# Shaping a nanobody interface against Immunity protein 53

The target, Immunity protein 53 from Pseudomonadota: MRDPDHLAWLANWYGLQCDGDWEHQDGIRIETLDNPGWMVTVSLTGTELEARAFTATGSGETMGGDGDPKTRWHDCQVASGEFRGACGVFDLGRVLGIFRDWAESRPG

The starting binder, a nanobody (VHH): QVQLVESGGGLVQPGRSLRLSCAASGYTDSIHYMAWYRQAPGKQRELVASIFYLGPTYYADSVKGRFTISRDNGKNTVYLQMNSLKPEDTAVYYCNVENNEYWGQGTQVTVSS

Co-folded model of the target and the binder:
Amino acid sequence: MRDPDHLAWLANWYGLQCDGDWEHQDGIRIETLDNPGWMVTVSLTGTELEARAFTATGSGETMGGDGDPKTRWHDCQVASGEFRGACGVFDLGRVLGIFRDWAESRPG
Amino acid sequence: QVQLVESGGGLVQPGRSLRLSCAASGYTDSIHYMAWYRQAPGKQRELVASIFYLGPTYYADSVKGRFTISRDNGKNTVYLQMNSLKPEDTAVYYCNVENNEYWGQGTQVTVSS
């Protein structure tokens, strides 16, 4: 509820990337981690973001979900043609917001 | 092609230390997730410690305070410093990168009198 637009935004962005090929070979993954937490992976190959610079951002040297689902943490980078964002159980919206802000930031 | 090479295992007495290393070759970019798992005879493989690119870490309860995971992003290398080793730490230790995508062949750690 507090960040409803990030999920709707992601759905729209995903739809804009679908050209009959990208969504079959690339796409988006959101999966769970053993920490616990989430991993968000977005393929950038063939998208407008492929060559866009991203400065790795996150909580830094901190506990990465030491078995406590309430621990807040995140770690986002772009490498190997993918955006990869990992985070705590309650931090998924933060990672999606980081991706959104980056995707909207460059050409004005 | 990606290759993971573990080193640093061995036979040690209880209370001693070992340092494991795992170098990932064949990777041209930074690795996001690096981890150590272990598997003892007759048990399931378990996550021991993990570390993400900017430093968030996880440790299993059984090793907290004794083991420290670290990484060198410039060398795509992950380390596990294992202090105050106990017989219960005896296992094959496996390097893992990118959340189960690539695995090393393992290195034996044996803690015994």

The site lay across several target strands and their neighboring loops. In the starting complex, His32 of the binder's first complementarity-determining region (CDR1) rested against target Met39, Gln77 and Arg84 through Ala86. CDR2 covered target Trp73 and Asp75, while the framework reached target Asp34 and Asp66. Residues are numbered sequentially along each chain, without an antibody numbering scheme.

All structures and binding changes described here were predicted by computation rather than measured. Each variant was made from, and compared with, the best design up to that point, called the current lead.

## The CDR2 backbone and its neighbors

The model suggested that Y59L raised affinity for the target. Tyr59, in the binder's CDR2, had made no lasting contact, and leucine only grazed target Gly64 and Gly65. Binder Ser50 also gained a hydrogen bond to target Asn35, so the benefit may have come indirectly, through the seating of CDR2. This variant became the current lead.

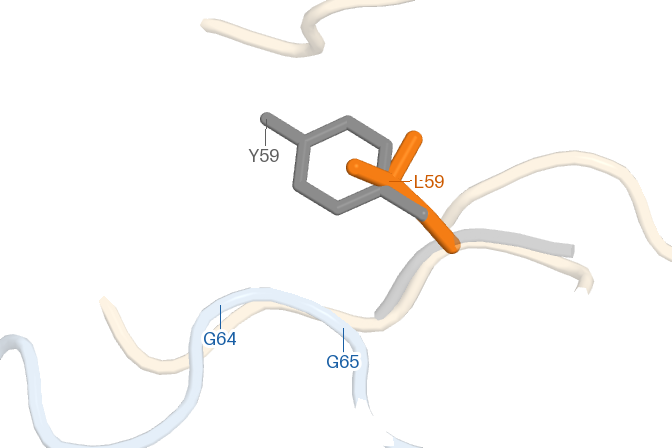
Y59L is shown beside target Gly64 and Gly65, with the old side chain in gray, the new one in orange and target residues in blue. Each close-up shows one of several predicted models, with close polar atoms joined by dashes; some don't hold up in repeat predictions, and the text doesn't count them.

The H32F, Y58L and N99K form was predicted to perform better against the target than the current lead. Binder Phe32 kept the histidine's packing partners but gave up its hydrogen bonds to target Asp75. A nonpolar ring plausibly suited a surface that included methionine, glycine and alanine. Binder Leu58 still lay against target Asn35, and Lys99 in CDR3 still met target Leu33. CDR2 gained backbone hydrogen bonds to target Asp75 and Thr62, while the framework contacts with target Asp34 and the bond from binder Ser50 were lost. All three substitutions were carried forward, their separate contributions unknown.

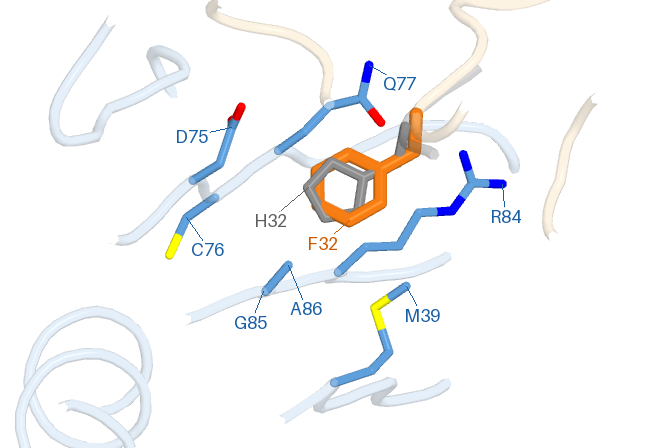
H32F is shown among target Met39, Asp75, Gln77 and Arg84 through Ala86.

Once G53, A54 and T56 were introduced by the substitutions Y53G, L54A and P56T, the modelled interaction was strengthened. The binder shifted on the target. Its Gly53 gave up the tyrosine's packing but made backbone hydrogen bonds to target Gln77 as well as Asp75, and its Ala54 stayed against target Ala56 and Thr57. Binder Pro56 had simply rested on target Trp73 and Asp75. Threonine, which has the backbone NH and hydroxyl that proline lacks, bonded to Asp75 and to the backbone of target Ser59 and His74.

Elsewhere, binder Ser30 gained bonds to target Arg84 and binder Tyr37 recovered its bond to target Asp34, while bonds to target Ser80 and Gly64 disappeared. Together, smaller side chains and new donors probably let CDR2 close around the target's aspartate. This variant became the current lead.

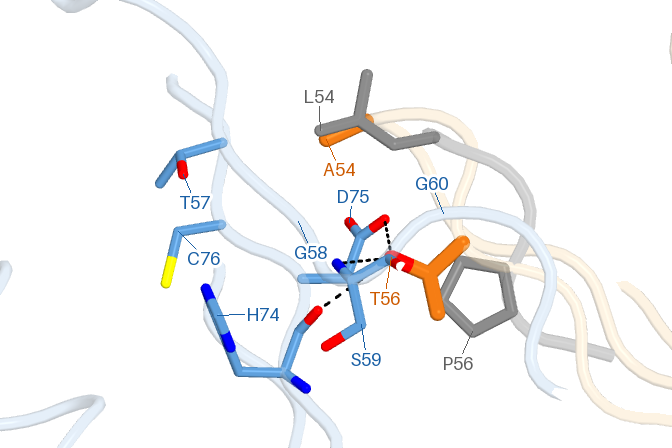
P56T and L54A are shown with target Thr57 through Gly60 and His74 through Cys76.

## CDR1 and CDR2 on the target's strands

With F32D, the binder was predicted to hold the target far less tightly. The phenylalanine had covered the patch around target Met39, Gly85 and Ala86, and without it no reliable complex emerged. Aspartate removed the ring and would have placed a negative charge near target Asp75, either of which could explain the loss. Phe32 was retained.

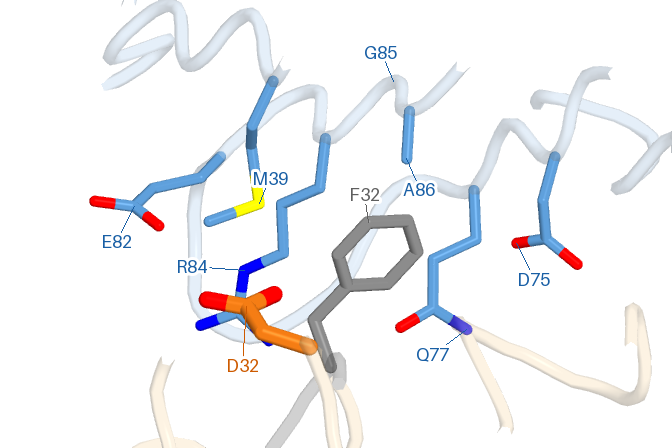
F32D is laid onto the current lead's pose, near target Met39, Asp75, Gln77 and Arg84.

The G55Q, T56H and K99P substitutions severely compromised predicted affinity. The binder could not be placed with confidence, so its new contacts were unknown. In the current lead, Gly55 and Thr56 both hydrogen-bonded to target Asp75, whereas Lys99 no longer had a stable partner. Larger side chains may have disrupted the CDR2 turn, although proline could also have distorted CDR3.

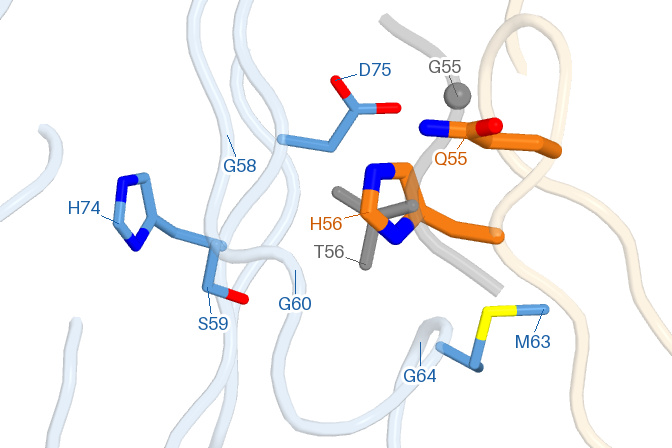
T56H and G55Q are shown near target Gly58 through Gly60, His74 and Asp75.

The model suggested that A54K, T57Y and L59D left affinity far lower than before. It found no dependable binding arrangement. Binder Ala54 had fitted against target Ala56, binder Thr57 had paired its backbone with target Gly60 and Thr62, and binder Leu59 had come to lie on target Met63. Crowding, or the replacement of nonpolar contacts with charges, may have unseated this stretch.

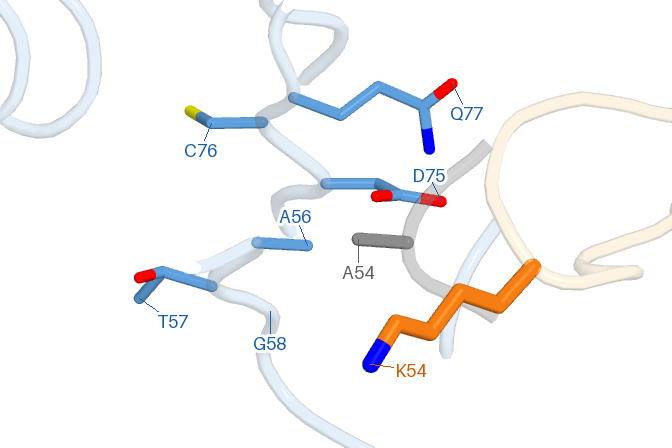
A54K is shown with target Ala56 through Gly58 and Asp75 through Gln77.

The I31V, F32E and S50A form performed far worse than the current lead in the prediction. Binder position 31 had no persistent contact before or after. Glu32 still touched target Met39 and Arg84 and bonded to target Gln77, but it covered less of the patch and brought its negative charge close to target Asp75. Binder Ala50 lost the serine's bonds to target Asn35 and Asp66. Charge repulsion would agree with the F32D result, though the missing hydrogen bonds may also have mattered.

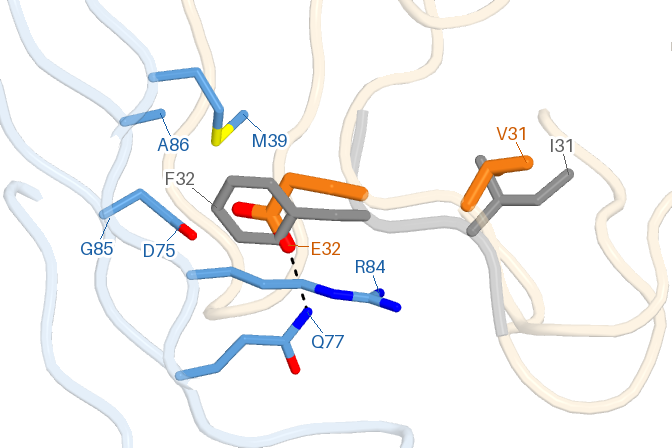
F32E and I31V are shown with target Met39, Asp75, Gln77 and Arg84.

Once F52N, L58H and L59W were made, the computed interaction was badly undermined, and no trustworthy complex remained. Binder Phe52 had contacted target Leu33, Trp73, Asp75 and Ala86. Binder Leu58 had also lain against that tryptophan, and Leu59 against target Met63. More polar residues at 52 and 58 probably weakened this packing, and the bulky tryptophan at 59 may have fitted poorly.

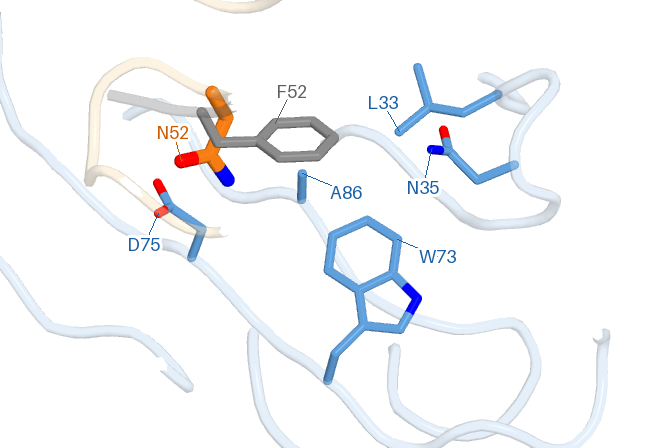
F52N is laid onto the current lead's pose, beside target Leu33, Asn35, Trp73, Asp75 and Ala86.

## The rim near target Leu33 and Asp34

With S30N, Y33R and S50R, the binder was expected to bind far less tightly. Both arginines formed salt bridges with target Asp34, and binder Lys99 gained one with target Glu31. However, Asn30 traded the serine's side-chain bond to target Arg84 for one to target Gln77, and Arg50 no longer bonded to target Asp66. Binder Phe32 also lost some packing, and Tyr37 lost its bond to target Asp34. The new charge pairs apparently did not repay the disturbance to the existing fit.

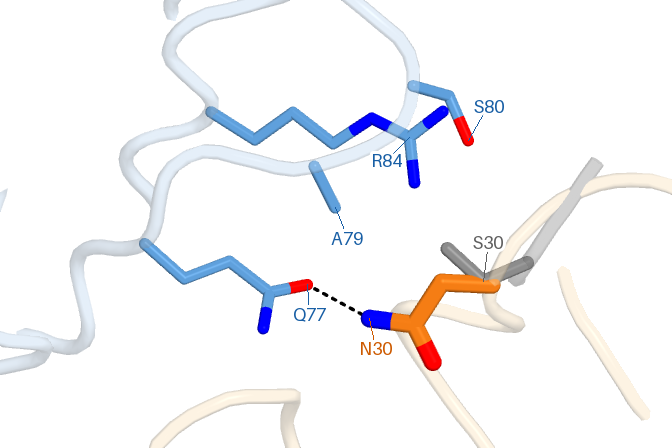
S30N is shown with target Gln77, Ala79, Ser80 and Arg84.

The Y33F substitution left predicted affinity about where it was. Binder Tyr33 had only brushed target Leu33 and Asn35, whereas phenylalanine settled against target Leu33 and Met39. The salt bridge from binder Lys99 to target Glu31 appeared again. The hydroxyl thus seemed dispensable, but the added contacts brought no clear gain, and the current lead kept Tyr33.

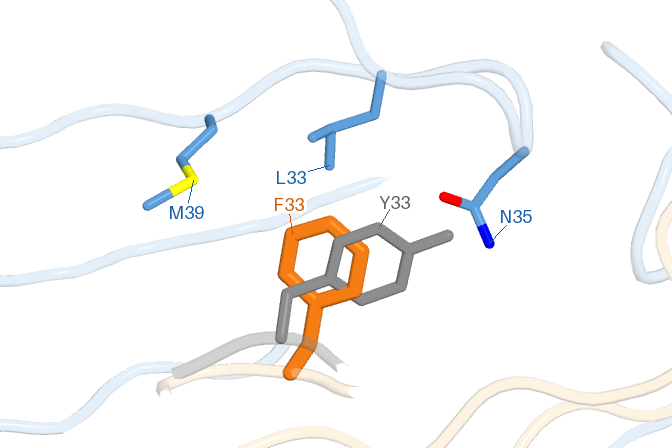
Y33F is shown beside target Leu33, Asn35 and Met39.

## The surface around target Trp73 and Asp75

The model suggested that F32H, A54L and L58Y lowered affinity greatly. Each restored a starting residue. Binder His32 now touched only target Arg84, and Leu54 lacked the alanine's backbone bond to target Asp75. Binder Tyr58 kept target Asn35 but lost the leucine's contacts with target Thr62, Asp66 and Trp73. Residues accommodated in the original pose seemed, as a group, to suit the remodelled interface poorly.

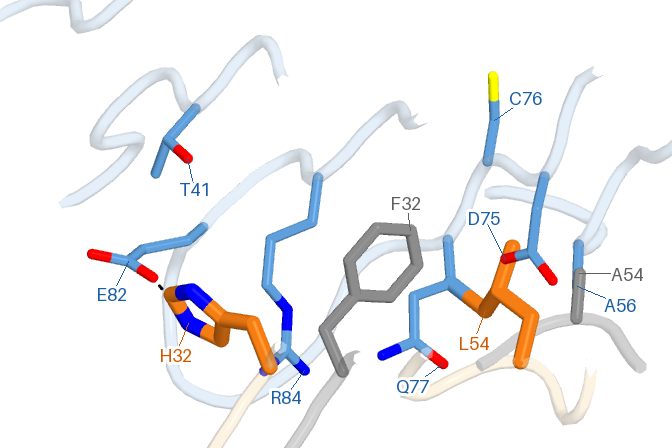
F32H and A54L are shown with target Ala56, Asp75, Gln77 and Arg84.

Against the target, the S30D, T56V and L58Y form was predicted to perform far worse than the current lead. Binder Asp30 lost the side-chain bond to target Arg84. Val56, shaped like threonine but without its hydroxyl, retained the backbone bond to target Asp75 and none of the side-chain bonds. Binder Tyr58 made new contacts along target Thr62 through Gly65, but it parted from target Asp66, as did binder Leu47 and Ser50. The lost polar contacts may have outweighed these additions.

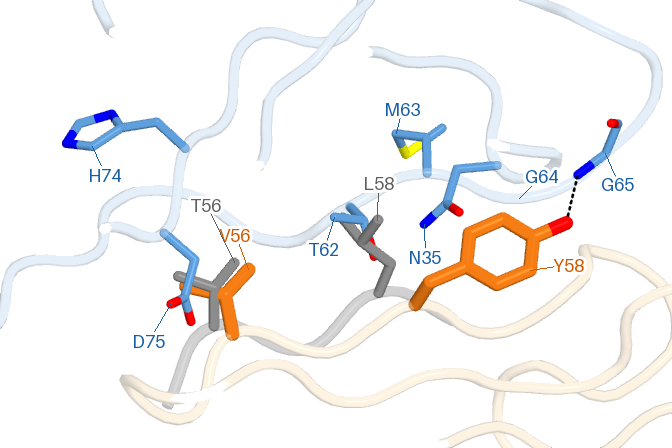
T56V and L58Y are shown with target Asn35, Thr62 through Gly65, His74 and Asp75.

Once T56N was made, the predicted interaction was weakened. Asparagine still bonded to target Asp75, but it reached the backbone of target Gly60 instead of Ser59 and His74. Binder Leu47 and Ser50 again lost hold of target Asp66. This single substitution suggested that polarity alone was insufficient at position 56, and that the placement of threonine's hydroxyl mattered.

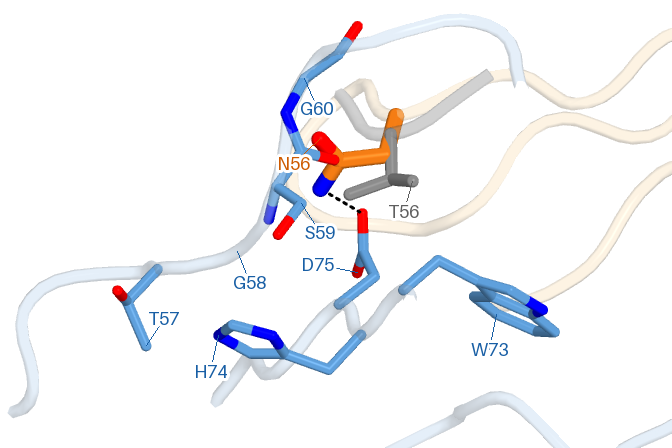
T56N is shown with target Thr57 through Gly60 and Trp73 through Asp75.

With F32H, G53Y and L58I, the modelled binder appeared to bind far less tightly. Its His32 kept most of the ring's packing and bonded to target Asp75. Binder Tyr53 lay against target Ala56 and Gln77 but lacked the glycine's backbone bonds, and Ile58 lost contact with target Thr62 and Asp66. A large side chain at 53 may have held the turn away from the target, though its effect was not isolated.

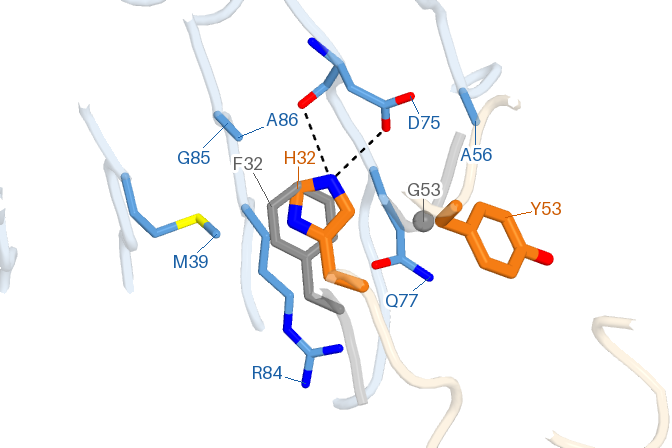
F32H and G53Y are shown with target Met39, Ala56, Asp75, Gln77 and Arg84.

The D29E, T57L and L58Q substitutions compromised computed affinity. Binder Glu29 touched target Ser80 as aspartate had. Binder Leu57 gained packing against target Glu61 and Thr62 but lost its backbone pairing with the latter. Binder Gln58 bonded to target Asn35 while losing target Thr62 and Asp66, and binder Leu47 and Ser50 also released that aspartate. A looser fit along this edge was a plausible cause.

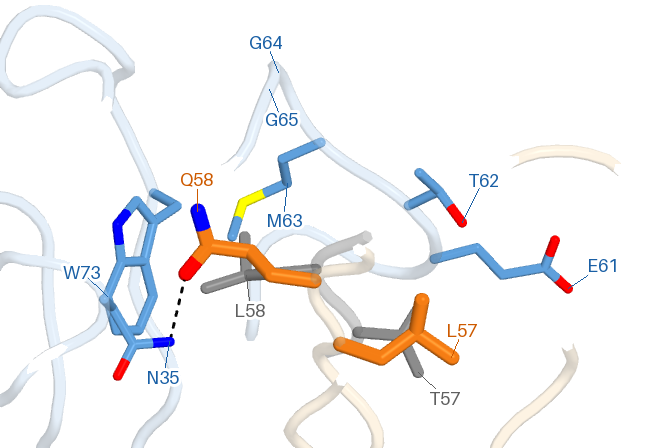
L58Q and T57L are shown with target Asn35, Glu61 through Gly65 and Trp73.

The model suggested that Y33R, G53D and A54S left affinity far below that of the current lead. No reliable complex was obtained. Binder Tyr33 had been peripheral, but Gly53 and Ala54 had both bonded through their backbones to target Asp75. Aspartate at 53 could have restricted the turn and repelled that carboxylate, although the other substitutions may have contributed.

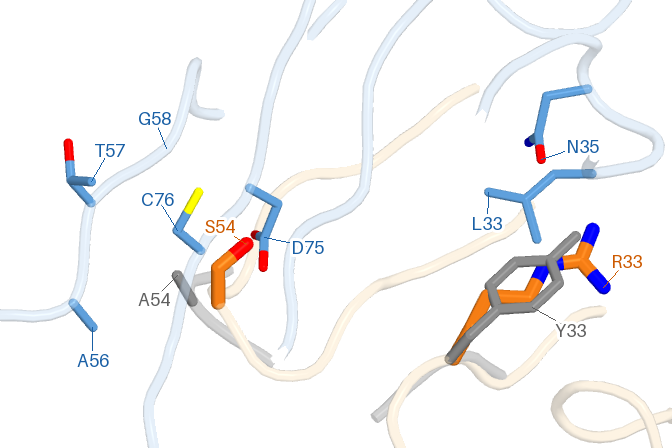
Y33R and A54S are laid onto the current lead's pose, near target Leu33, Asn35, Ala56 and Asp75.

## The whole interface

The best design overall carried H32F, Y53G, L54A, P56T, Y58L, Y59L and N99K. It was predicted to bind far better than the starting nanobody, and its interface was modelled with confidence.

Its sequence: QVQLVESGGGLVQPGRSLRLSCAASGYTDSIFYMAWYRQAPGKQRELVASIFGAGTTLLADSVKGRFTISRDNGKNTVYLQMNSLKPEDTAVYYCNVEKNEYWGQGTQVTVSS

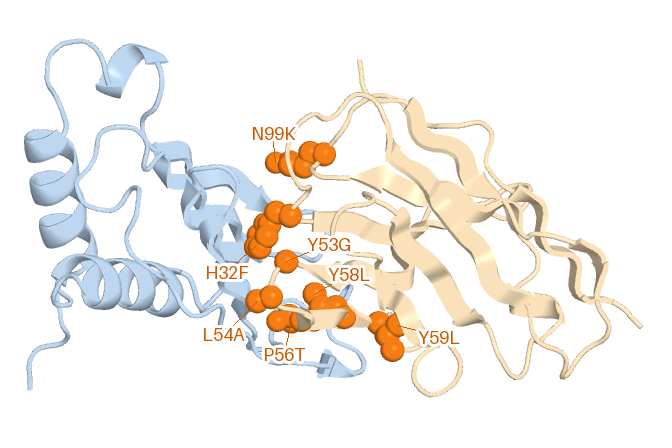
The final complex is shown with the target in pale blue, the binder in pale orange and the side chains that differ from the start as orange spheres.

The predictions favored a compact CDR2 turn that surrounded target Asp75 with hydrogen bond donors. In the binder, this meant small residues at 53 to 55 (glycine, alanine, glycine) and threonine at 56. They also favored phenylalanine at binder positions 32 and 52, over target Met39 and Trp73 respectively, and leucine at 58 and 59. Around this core, the backbone of binder Thr57 paired with a target strand, and serines at 30 and 50 bonded to target Arg84 and Asp66. The evidence was most direct for positions 32, 56 and 59, which were changed singly. The other preferences rested on contacts and combined substitutions.

Binder position 33 accepted either tyrosine or phenylalanine. The predictions argued against acidic side chains near target Asp75, added bulk in the CDR2 turn, polar replacements for the nonpolar core, and new contacts gained at the expense of the hydrogen bonds to target Asp66 and Arg84.